Q: The target is a bacterial NUDIX domain-containing protein, with this sequence: MAGERSVGLLLYRKRPPEGHVEVLIAKMGGPFWANKHAHSWTVPKGLVTEADADDAAAAEREFAEEMGRSAPPGTSADLGTSRSGSKTIVVLAREGDFDADDIVSNTFEVEWPPRSGLVQQFPEVERASWVTPQDARQLLAKSQTVFIDRLLELLANTGEVSG

The starting design is a 70-residue minibinder: MFDLSEEKEMAIEFMEDMIEKVSPELRKSLREMLEDFREENDESPEQALTAAYRILPILDEEEEKEEEEQ

Predicted structure:
């Protein structure tokens, strides 16, 4: 009955001069998501394996695999869990910068259009972007929007949120 | 990792939300199709995505009809 565990890394940064928070999210690739906007983005995440020492290690490995480059170093704060179907999603938060325009994504193949016989390749991550928390709530899969609220609560409790 | 089991779950979540927008006559049928898709044991990334992509055009067509009738 316990489902699989998926762990993600939510990078955030503070933009001068007011220190407004932005978060890094990734647009899902492929023809299913191509014409979708709301709730079609994700925190970079993936399944924990037995080889991972802990959630932080899994989150770092998955971030690098999906974005093509390692996340910036730093300490991570646990934002807790959410459910998506039978899977438990865990998200860790980390302050850091990352060049969202310079990602390298793996590809997958799918027959598209359906029943066309035409097999095409698509990136797993179409693109990445730094967005405001308000935009992130509209863009992320609904099971993941809670992590934006928890990030803002964490930052407000530590005196780090401006706005 | 963006393996297809994770994309499959996100697609299911998205399609469940869309099903609420279709006519009541179709909801039961579409929910049964989606549940069958969820329960399939797909060993190939292409097979999992192909199954999802057979459902999506039906949902998009129904959403367009509802918008035109509004």
């Amino acid at each position: 009955m316990a489902g699989e565990r998926s762990v993600g890394l939510l990078l955030y940064r503070k933009r001068p001069p007011e220190g407004h928070v932005e978060v890094l999210i990734a647009k899902m690739g492929g023809p299913f998501w191509a014409n979708k906007h709301a709730h079609s983005w994700t925190v970079p995440k993936g399944l924990v394996t037995e080889a991972d020492a802990d959630d932080a290690a899994a989150a770092e490995r998955e971030f690098a695999e999906e974005m093509g480059r390692s996340a910036p170093p730093g300490t991570s704060a646990d934002l807790g869990t959410s459910r998506s179907g039978s899977k438990t999603i865990v998200v860790l938060a980390r302050e850091g910068d990352f060049d969202a325009d310079d990602i390298v994504s793996n590809t997958f193949e799918v027959e598209w259009p359906p029943r066309s016989g035409l097999v095409q390749q698509f990136p797993e991550v179409e693109r990445a972007s730094w967005v405001t928390p308000q935009d992130a709530r509209q863009l992320l899969a609904k099971s993941q929007t809670v992590f934006i609220d928890r990030l803002l609560e964490l930052l407000a409790n530590t005196g780090e949120v401006s706005g | 990792m963006f393996d297809l089991s994770e994309e499959k779950e996100m697609a299911i979540e998205f399609m469940e939300d869309m099903i609420e927008k279709v006519s009541p006559e179709l909801r039961k049928s579409l929910r049964e199709m989606l549940e069958d898709f969820r329960e399939e044991n797909d060993e190939s990334p292409e097979q999992a995505l192909t199954a999802a992509y057979r459902i999506l055009p039906i949902l998009d067509e129904e959403e367009e009809k509802e918008e035109e009738e509004q």

Where do the two meet?

A: Mostly along the binder's first helix. Its M10, A11, F14 and M15 gather around a hydrophobic patch formed by target M28, F32 and W33. Nearby, binder E6 pairs with target K45, and binder E13 hydrogen-bonds to target K142 and S143. The binder's third helix lies against target F32, F108, V110 and W112. All structures and binding outcomes here are computer predictions, not measurements.

Q: Binder F14, in helix 1, rests against target F32, W33, K36 and H39. What does F14Y do?

A: Predicted affinity is essentially unchanged, so the starting design stays as the baseline. Tyrosine keeps the contacts with target W33 and K36 but loses F32 and H39. The added hydroxyl seems to offer no net benefit.

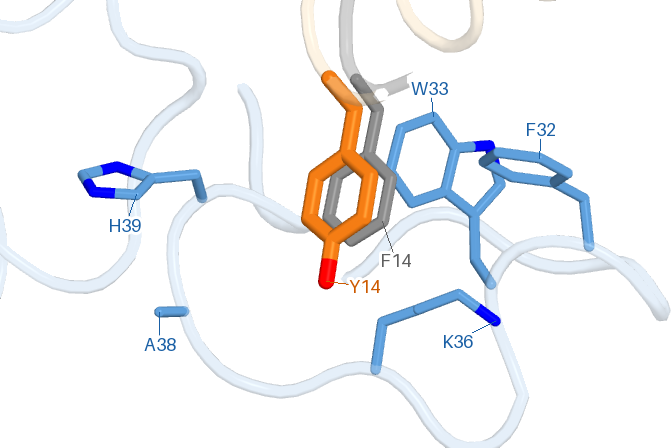
F14Y beside target F32, W33, K36, A38 and H39, with the old side chain gray, the new one orange and target residues blue. Throughout, dashed lines are the polar contacts of just the one model drawn; a bond that most other predictions lack is treated as absent in the text.

Q: In helix 3, binder E46 only grazes target E109 and V110. How does E46Q fare?

A: Predicted affinity is higher, and this mutant becomes the baseline. Glutamine settles against target V110. Removing a negative charge beside target E109 and E111 probably eases repulsion and lets the side chain come closer.

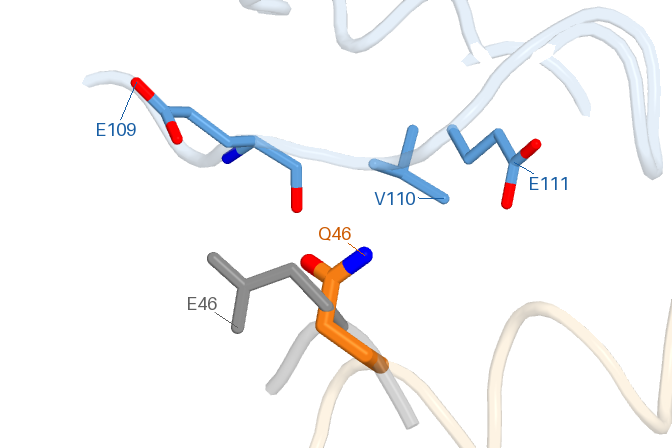
E46Q with target E109, V110 and E111.

Q: Binder Y53, also in helix 3, leans on target F32 and W112. What about Y53V?

A: That lowers predicted affinity, so tyrosine stays. Valine touches target W112 and P114 but not F32, and binder Q46 loses its contact with target V110. A short, branched side chain likely cannot span these aromatic residues as a ring does.

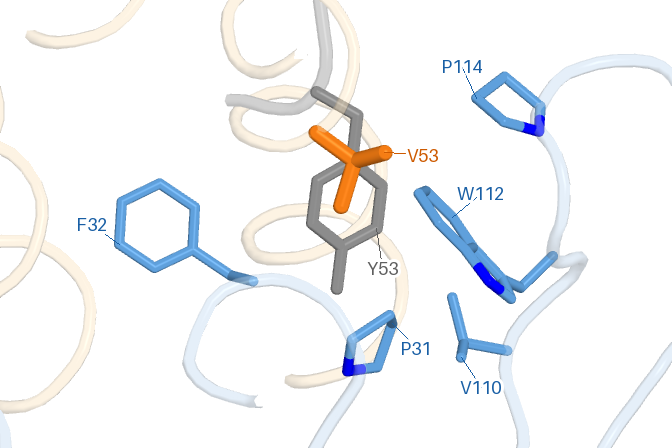
Y53V with target P31, F32, V110, W112 and P114.

Q: F2, in the binder's N-terminal loop, lies against target E124. What happens with F2R?

A: Predicted affinity is much lower. The mutant has no reliable modelled placement, so contacts cannot explain the loss. Arginine might seem a natural partner for glutamate, but the position may depend more on nonpolar packing.

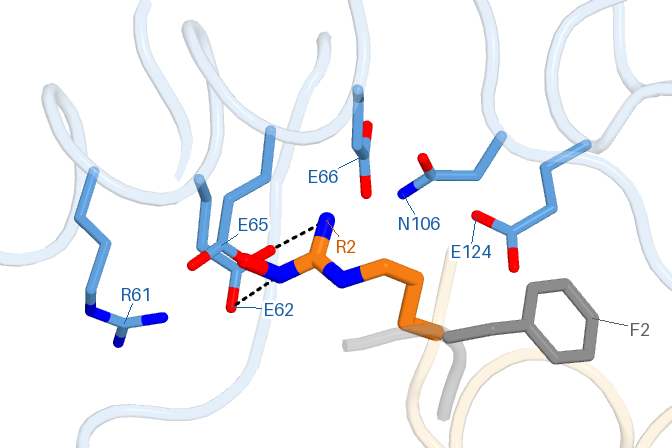
F2R with target R61, E62, E65, E66, N106 and E124.

Q: Binder A52 touches target F32 from helix 3. And A52V?

A: The mutant has lower predicted affinity. Valine still touches target F32, but binder L56 loses its packing with target K36, as does binder D17 with target K142. The extra bulk may nudge the binder out of a close fit.

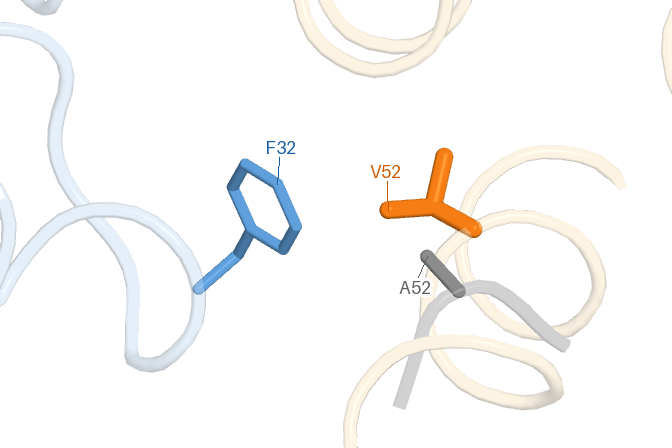
A52V beside target F32.

Q: Binder E7, in helix 1, contacts target M28 and hydrogen-bonds to W33. What comes of E7Y?

A: Higher predicted affinity, so E7Y joins E46Q in the baseline. Tyrosine lies against target M28, F32 and W33 and hydrogen-bonds to the backbone of G29. Binder M10 also gains contacts with target S40, W41 and A141. An aromatic ring with a polar tip plausibly suits this greasy patch better than a carboxylate.

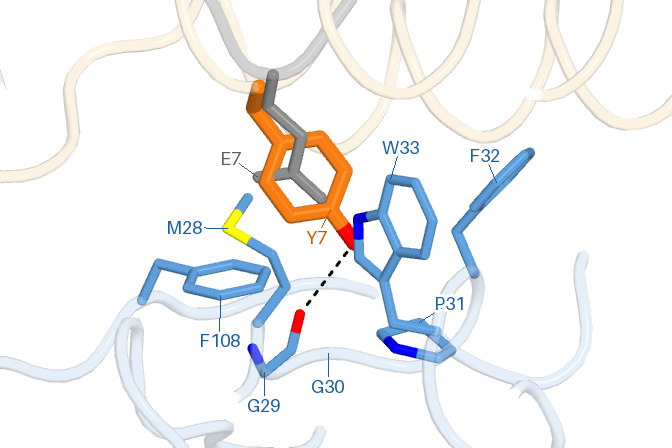
E7Y with target M28, G29, G30, P31, F32, W33 and F108.

Q: Next door, binder E6 forms salt bridges with target K45 and K87, hydrogen-bonds to S6 and touches L47. How does E6K compare?

A: It is far lower in predicted affinity. Lysine finds target E66 and the backbone of K45, but the original salt bridges disappear, along with the backbone hydrogen bond from binder S5 to target K87. A positive charge is probably unwelcome between those target lysines.

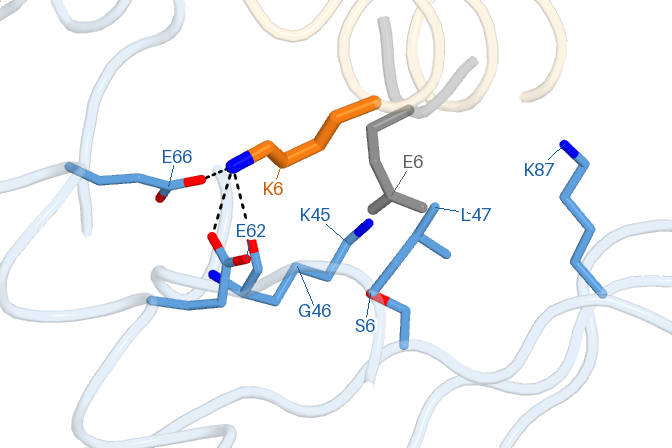
E6K with target S6, K45, G46, L47, E62, E66 and K87.

Q: Binder M15, in helix 1, sits against target F32. What does M15E give?

A: Much lower predicted affinity, with no dependable structure of the complex to inspect. One possible reason is the cost of stripping water from a carboxylate to place it against a phenyl ring.

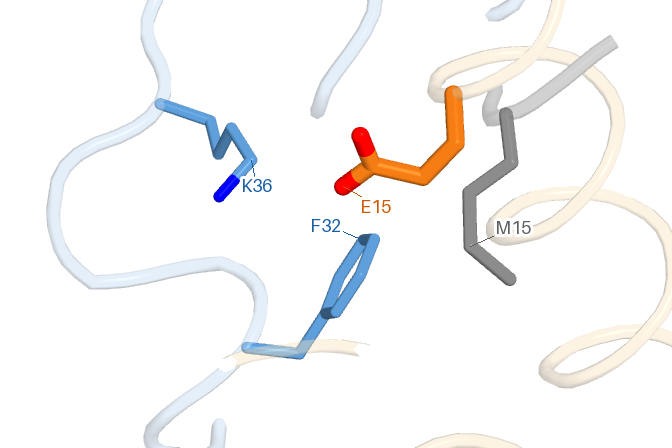
M15E with target F32 and K36.

Q: Binder Y7 now covers target M28, F32 and W33 and bonds to the G29 backbone. What about Y7L?

A: Predicted affinity falls sharply, and the binder cannot be placed with confidence. Since tyrosine outdoes both glutamate and leucine, hydrophobicity alone seems insufficient here. The ring's shape, its hydroxyl or both may matter.

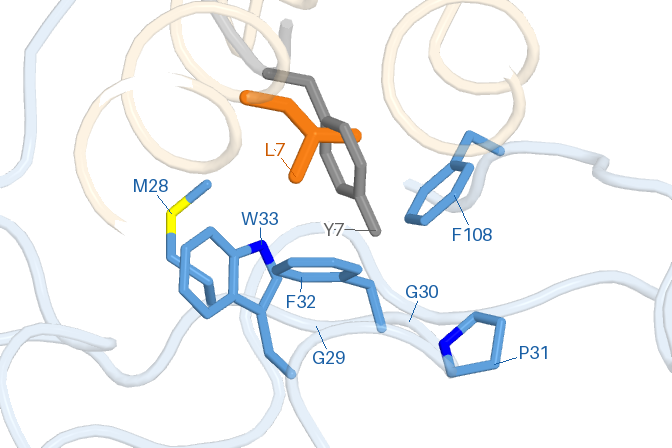
Y7L with target M28, G29, G30, P31, F32, W33 and F108.

Q: Binder E9, in helix 1, touches target S84 and bonds to the G85 backbone, while binder L49, in helix 3, meets target P31 and V110. How does E9M+L49E do?

A: The pair gives much lower predicted affinity. Methionine contacts target S84 and K87. The new glutamate keeps target P31 and V110 and bonds to the F32 backbone, but binder Y7 loses its hold on target M28, G29 and F32. A charge at position 49 may disturb that hydrophobic cluster, though neither mutation is tested alone.

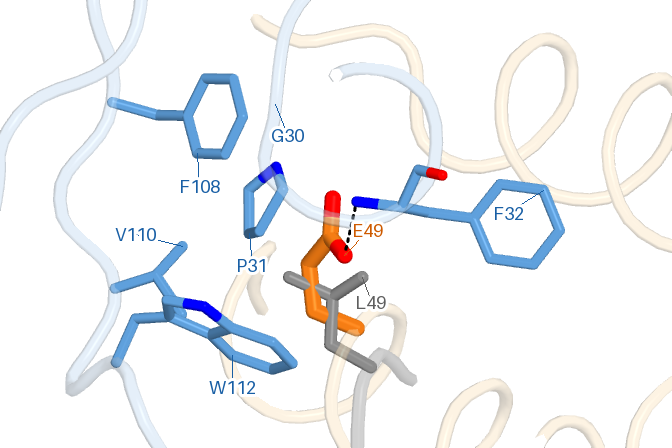
L49E with target G30, P31, F32, F108, V110 and W112.

Q: In this baseline, binder F2 touches target F108 and E124, and its backbone bonds to E124. Binder E9 still meets target S84 and G85. What of F2W+E9K?

A: Predicted affinity drops a long way, and no trustworthy pose emerges. The larger ring could be hard to accommodate, or the lysine could be repelled by target K87, but their effects cannot be separated.

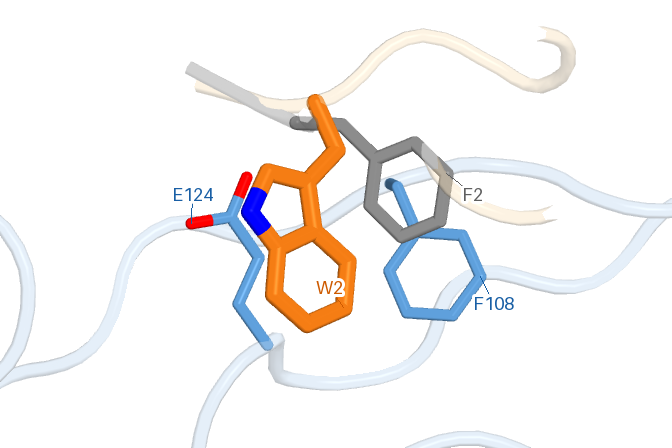
F2W with target F108 and E124.

Q: Binder D3, in the loop, touches target L47, and binder F14 rests on target F32, W33, K36 and H39. What happens with D3E+F14E?

A: This mutant's predicted affinity is far lower, and its contacts are too uncertain to describe. Trading an aromatic ring for a charge on the hydrophobic patch looks the likelier cause, although D3E may contribute.

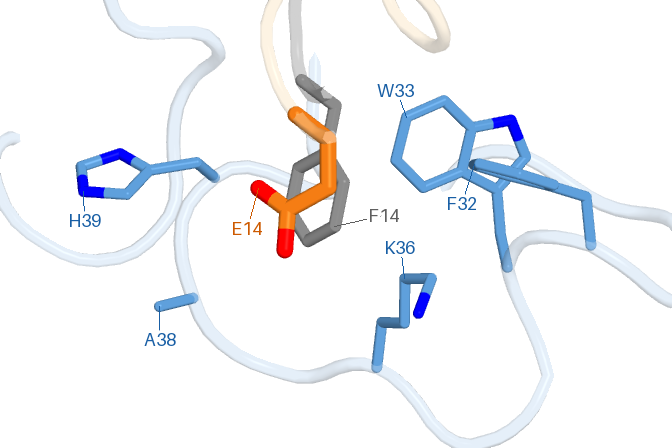
F14E with target F32, W33, K36, A38 and H39.

Q: Binder Q46 now lies along target V110 and E111 and hydrogen-bonds to the E111 backbone. And Q46H?

A: Predicted affinity is much lower. Histidine only brushes those residues and loses the hydrogen bond, though binder Y53 gains a contact with target P114. Glutamine's flexible, neutral amide appears to fit this stretch of backbone better than either glutamate or a rigid ring.

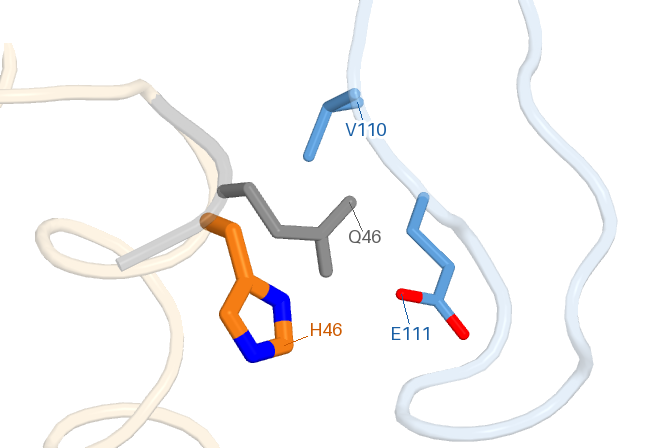
Q46H with target V110 and E111.

Q: Binder E13, in helix 1, hydrogen-bonds to target S84 and S143 and to the backbone of K142 and S143. What does E13D do?

A: It lowers predicted affinity greatly. Aspartate keeps only the bond to target S84, and binder E9 loses target S84 and G85. The charge is the same, so the likely issue is reach: aspartate is one carbon shorter.

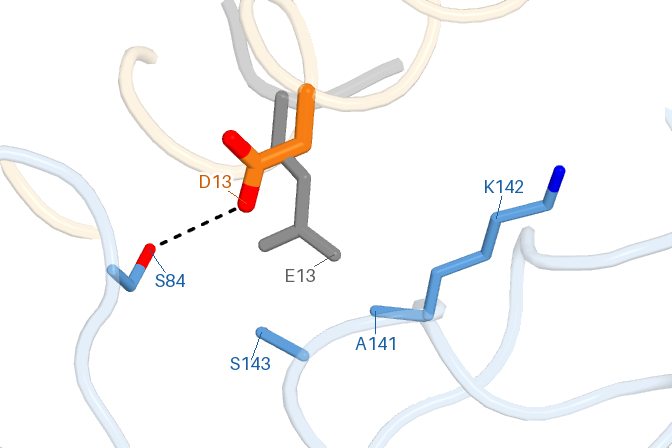
E13D with target S84, A141, K142 and S143.

Q: Binder A11, in helix 1, touches target F32, and binder P45, in helix 3, touches target F108. How does A11I+P45I fare?

A: Predicted affinity is higher, and both mutations enter the baseline. Binder I11 reaches target W33 as well as F32, while binder I45 stays on target F108. The backbone of binder M1 gains hydrogen bonds to target K45, E62 and E66, although some bonds to target K87 and E124 are lost. Fuller hydrophobic packing may be responsible, but neither mutation can take the credit alone.

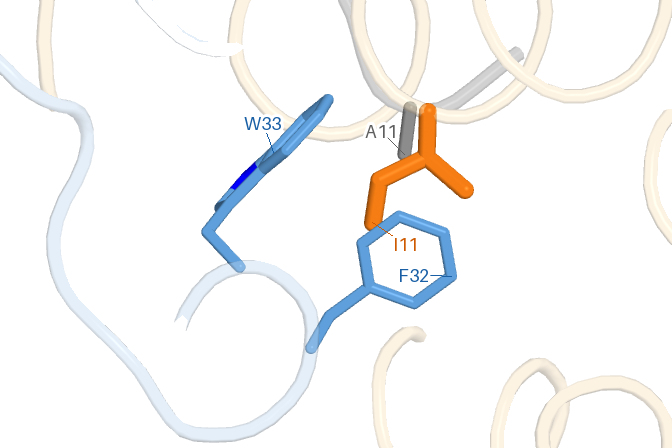
A11I with target F32 and W33.

Q: Binder F2 contacts target F108 and E124, and binder Y53 now lies on target W112, P113 and P114. What about F2I+Y53F?

A: Predicted affinity comes out lower. Isoleucine touches target M28 and E124, with a backbone bond to the latter, but leaves F108. Phenylalanine keeps target W112 and trades P113 and P114 for P31 and F32. Binder M1 loses its new hydrogen bonds, which may explain the decline, though either mutation could be behind it.

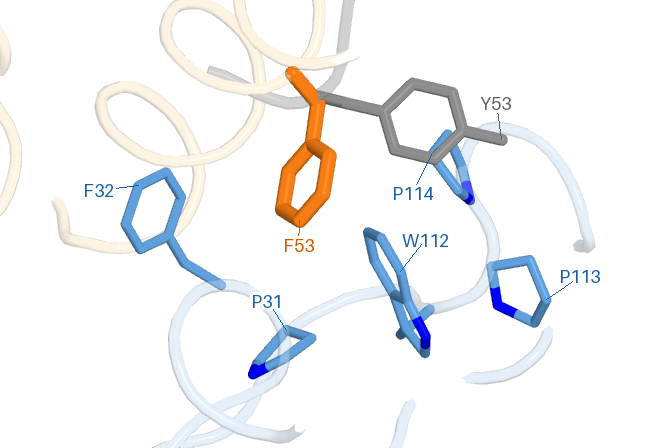
Y53F with target P31, F32, W112, P113 and P114.

Q: Binder E13 bonds to target S84, K142 and S143, and binder Y53 covers target W112, P113 and P114. What does E13D+Y53V give?

A: Lower predicted affinity than the baseline. Aspartate holds the backbone of target K142 and S143 but misses S84, and valine keeps target W112 and P114 but misses P113. Each mutation is also unfavorable alone on an earlier baseline, which suggests that both positions need reach.

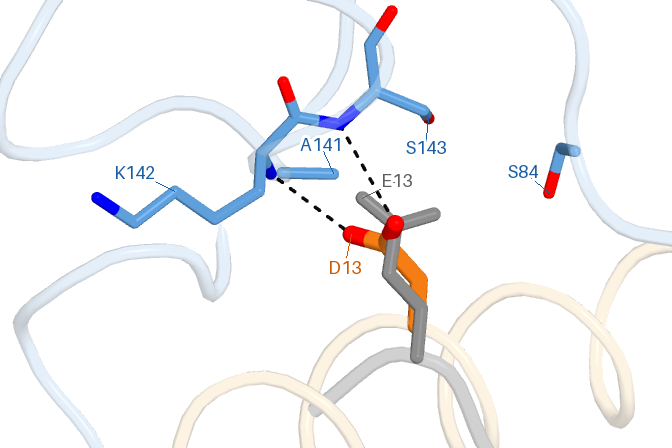
E13D with target S84, A141, K142 and S143.

Q: Which design is best overall?

A: The one carrying E7Y+A11I+P45I+E46Q: MFDLSEYKEMIIEFMEDMIEKVSPELRKSLREMLEDFREENDESIQQALTAAYRILPILDEEEEKEEEEQ

Its predicted affinity is much higher than that of the starting design, and its interface is modelled with confidence.

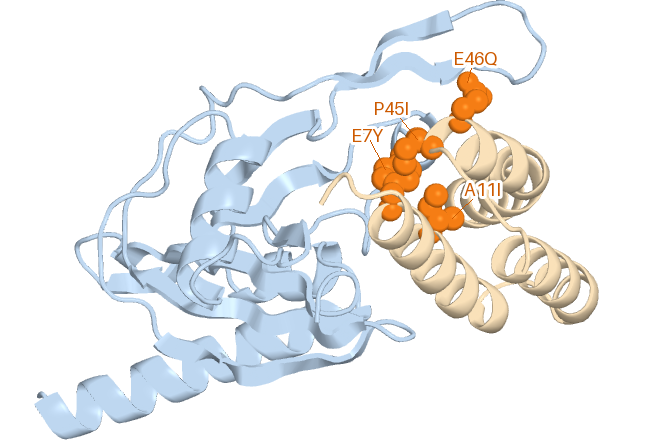
The whole final complex, with the target pale blue, the binder pale orange and side chains that differ from the start as orange spheres.

Q: So what does this target want from a binder?

A: The predictions favor hydrophobic cover for target M28, F32 and W33. On the binder, that means tyrosine at 7, an aromatic ring at 14 and nonpolar side chains at 10, 11 and 15. Beside this patch they favor glutamate at 6, facing target K45, and at 13, where it is long enough to bridge target S84, K142 and S143.

Along binder helix 3, they favor glutamine at 46 for the target E111 backbone, a small residue at 52, and tyrosine at 53 against target W112 and its neighboring prolines. Isoleucine at 11 and 45 and leucine at 49 also look suitable, though that evidence comes from paired mutations. Phenylalanine is best kept at 2.

The changes to avoid are putting charges on the hydrophobic contacts, reversing the charge at 6, shortening 13 or 53, and crowding 52.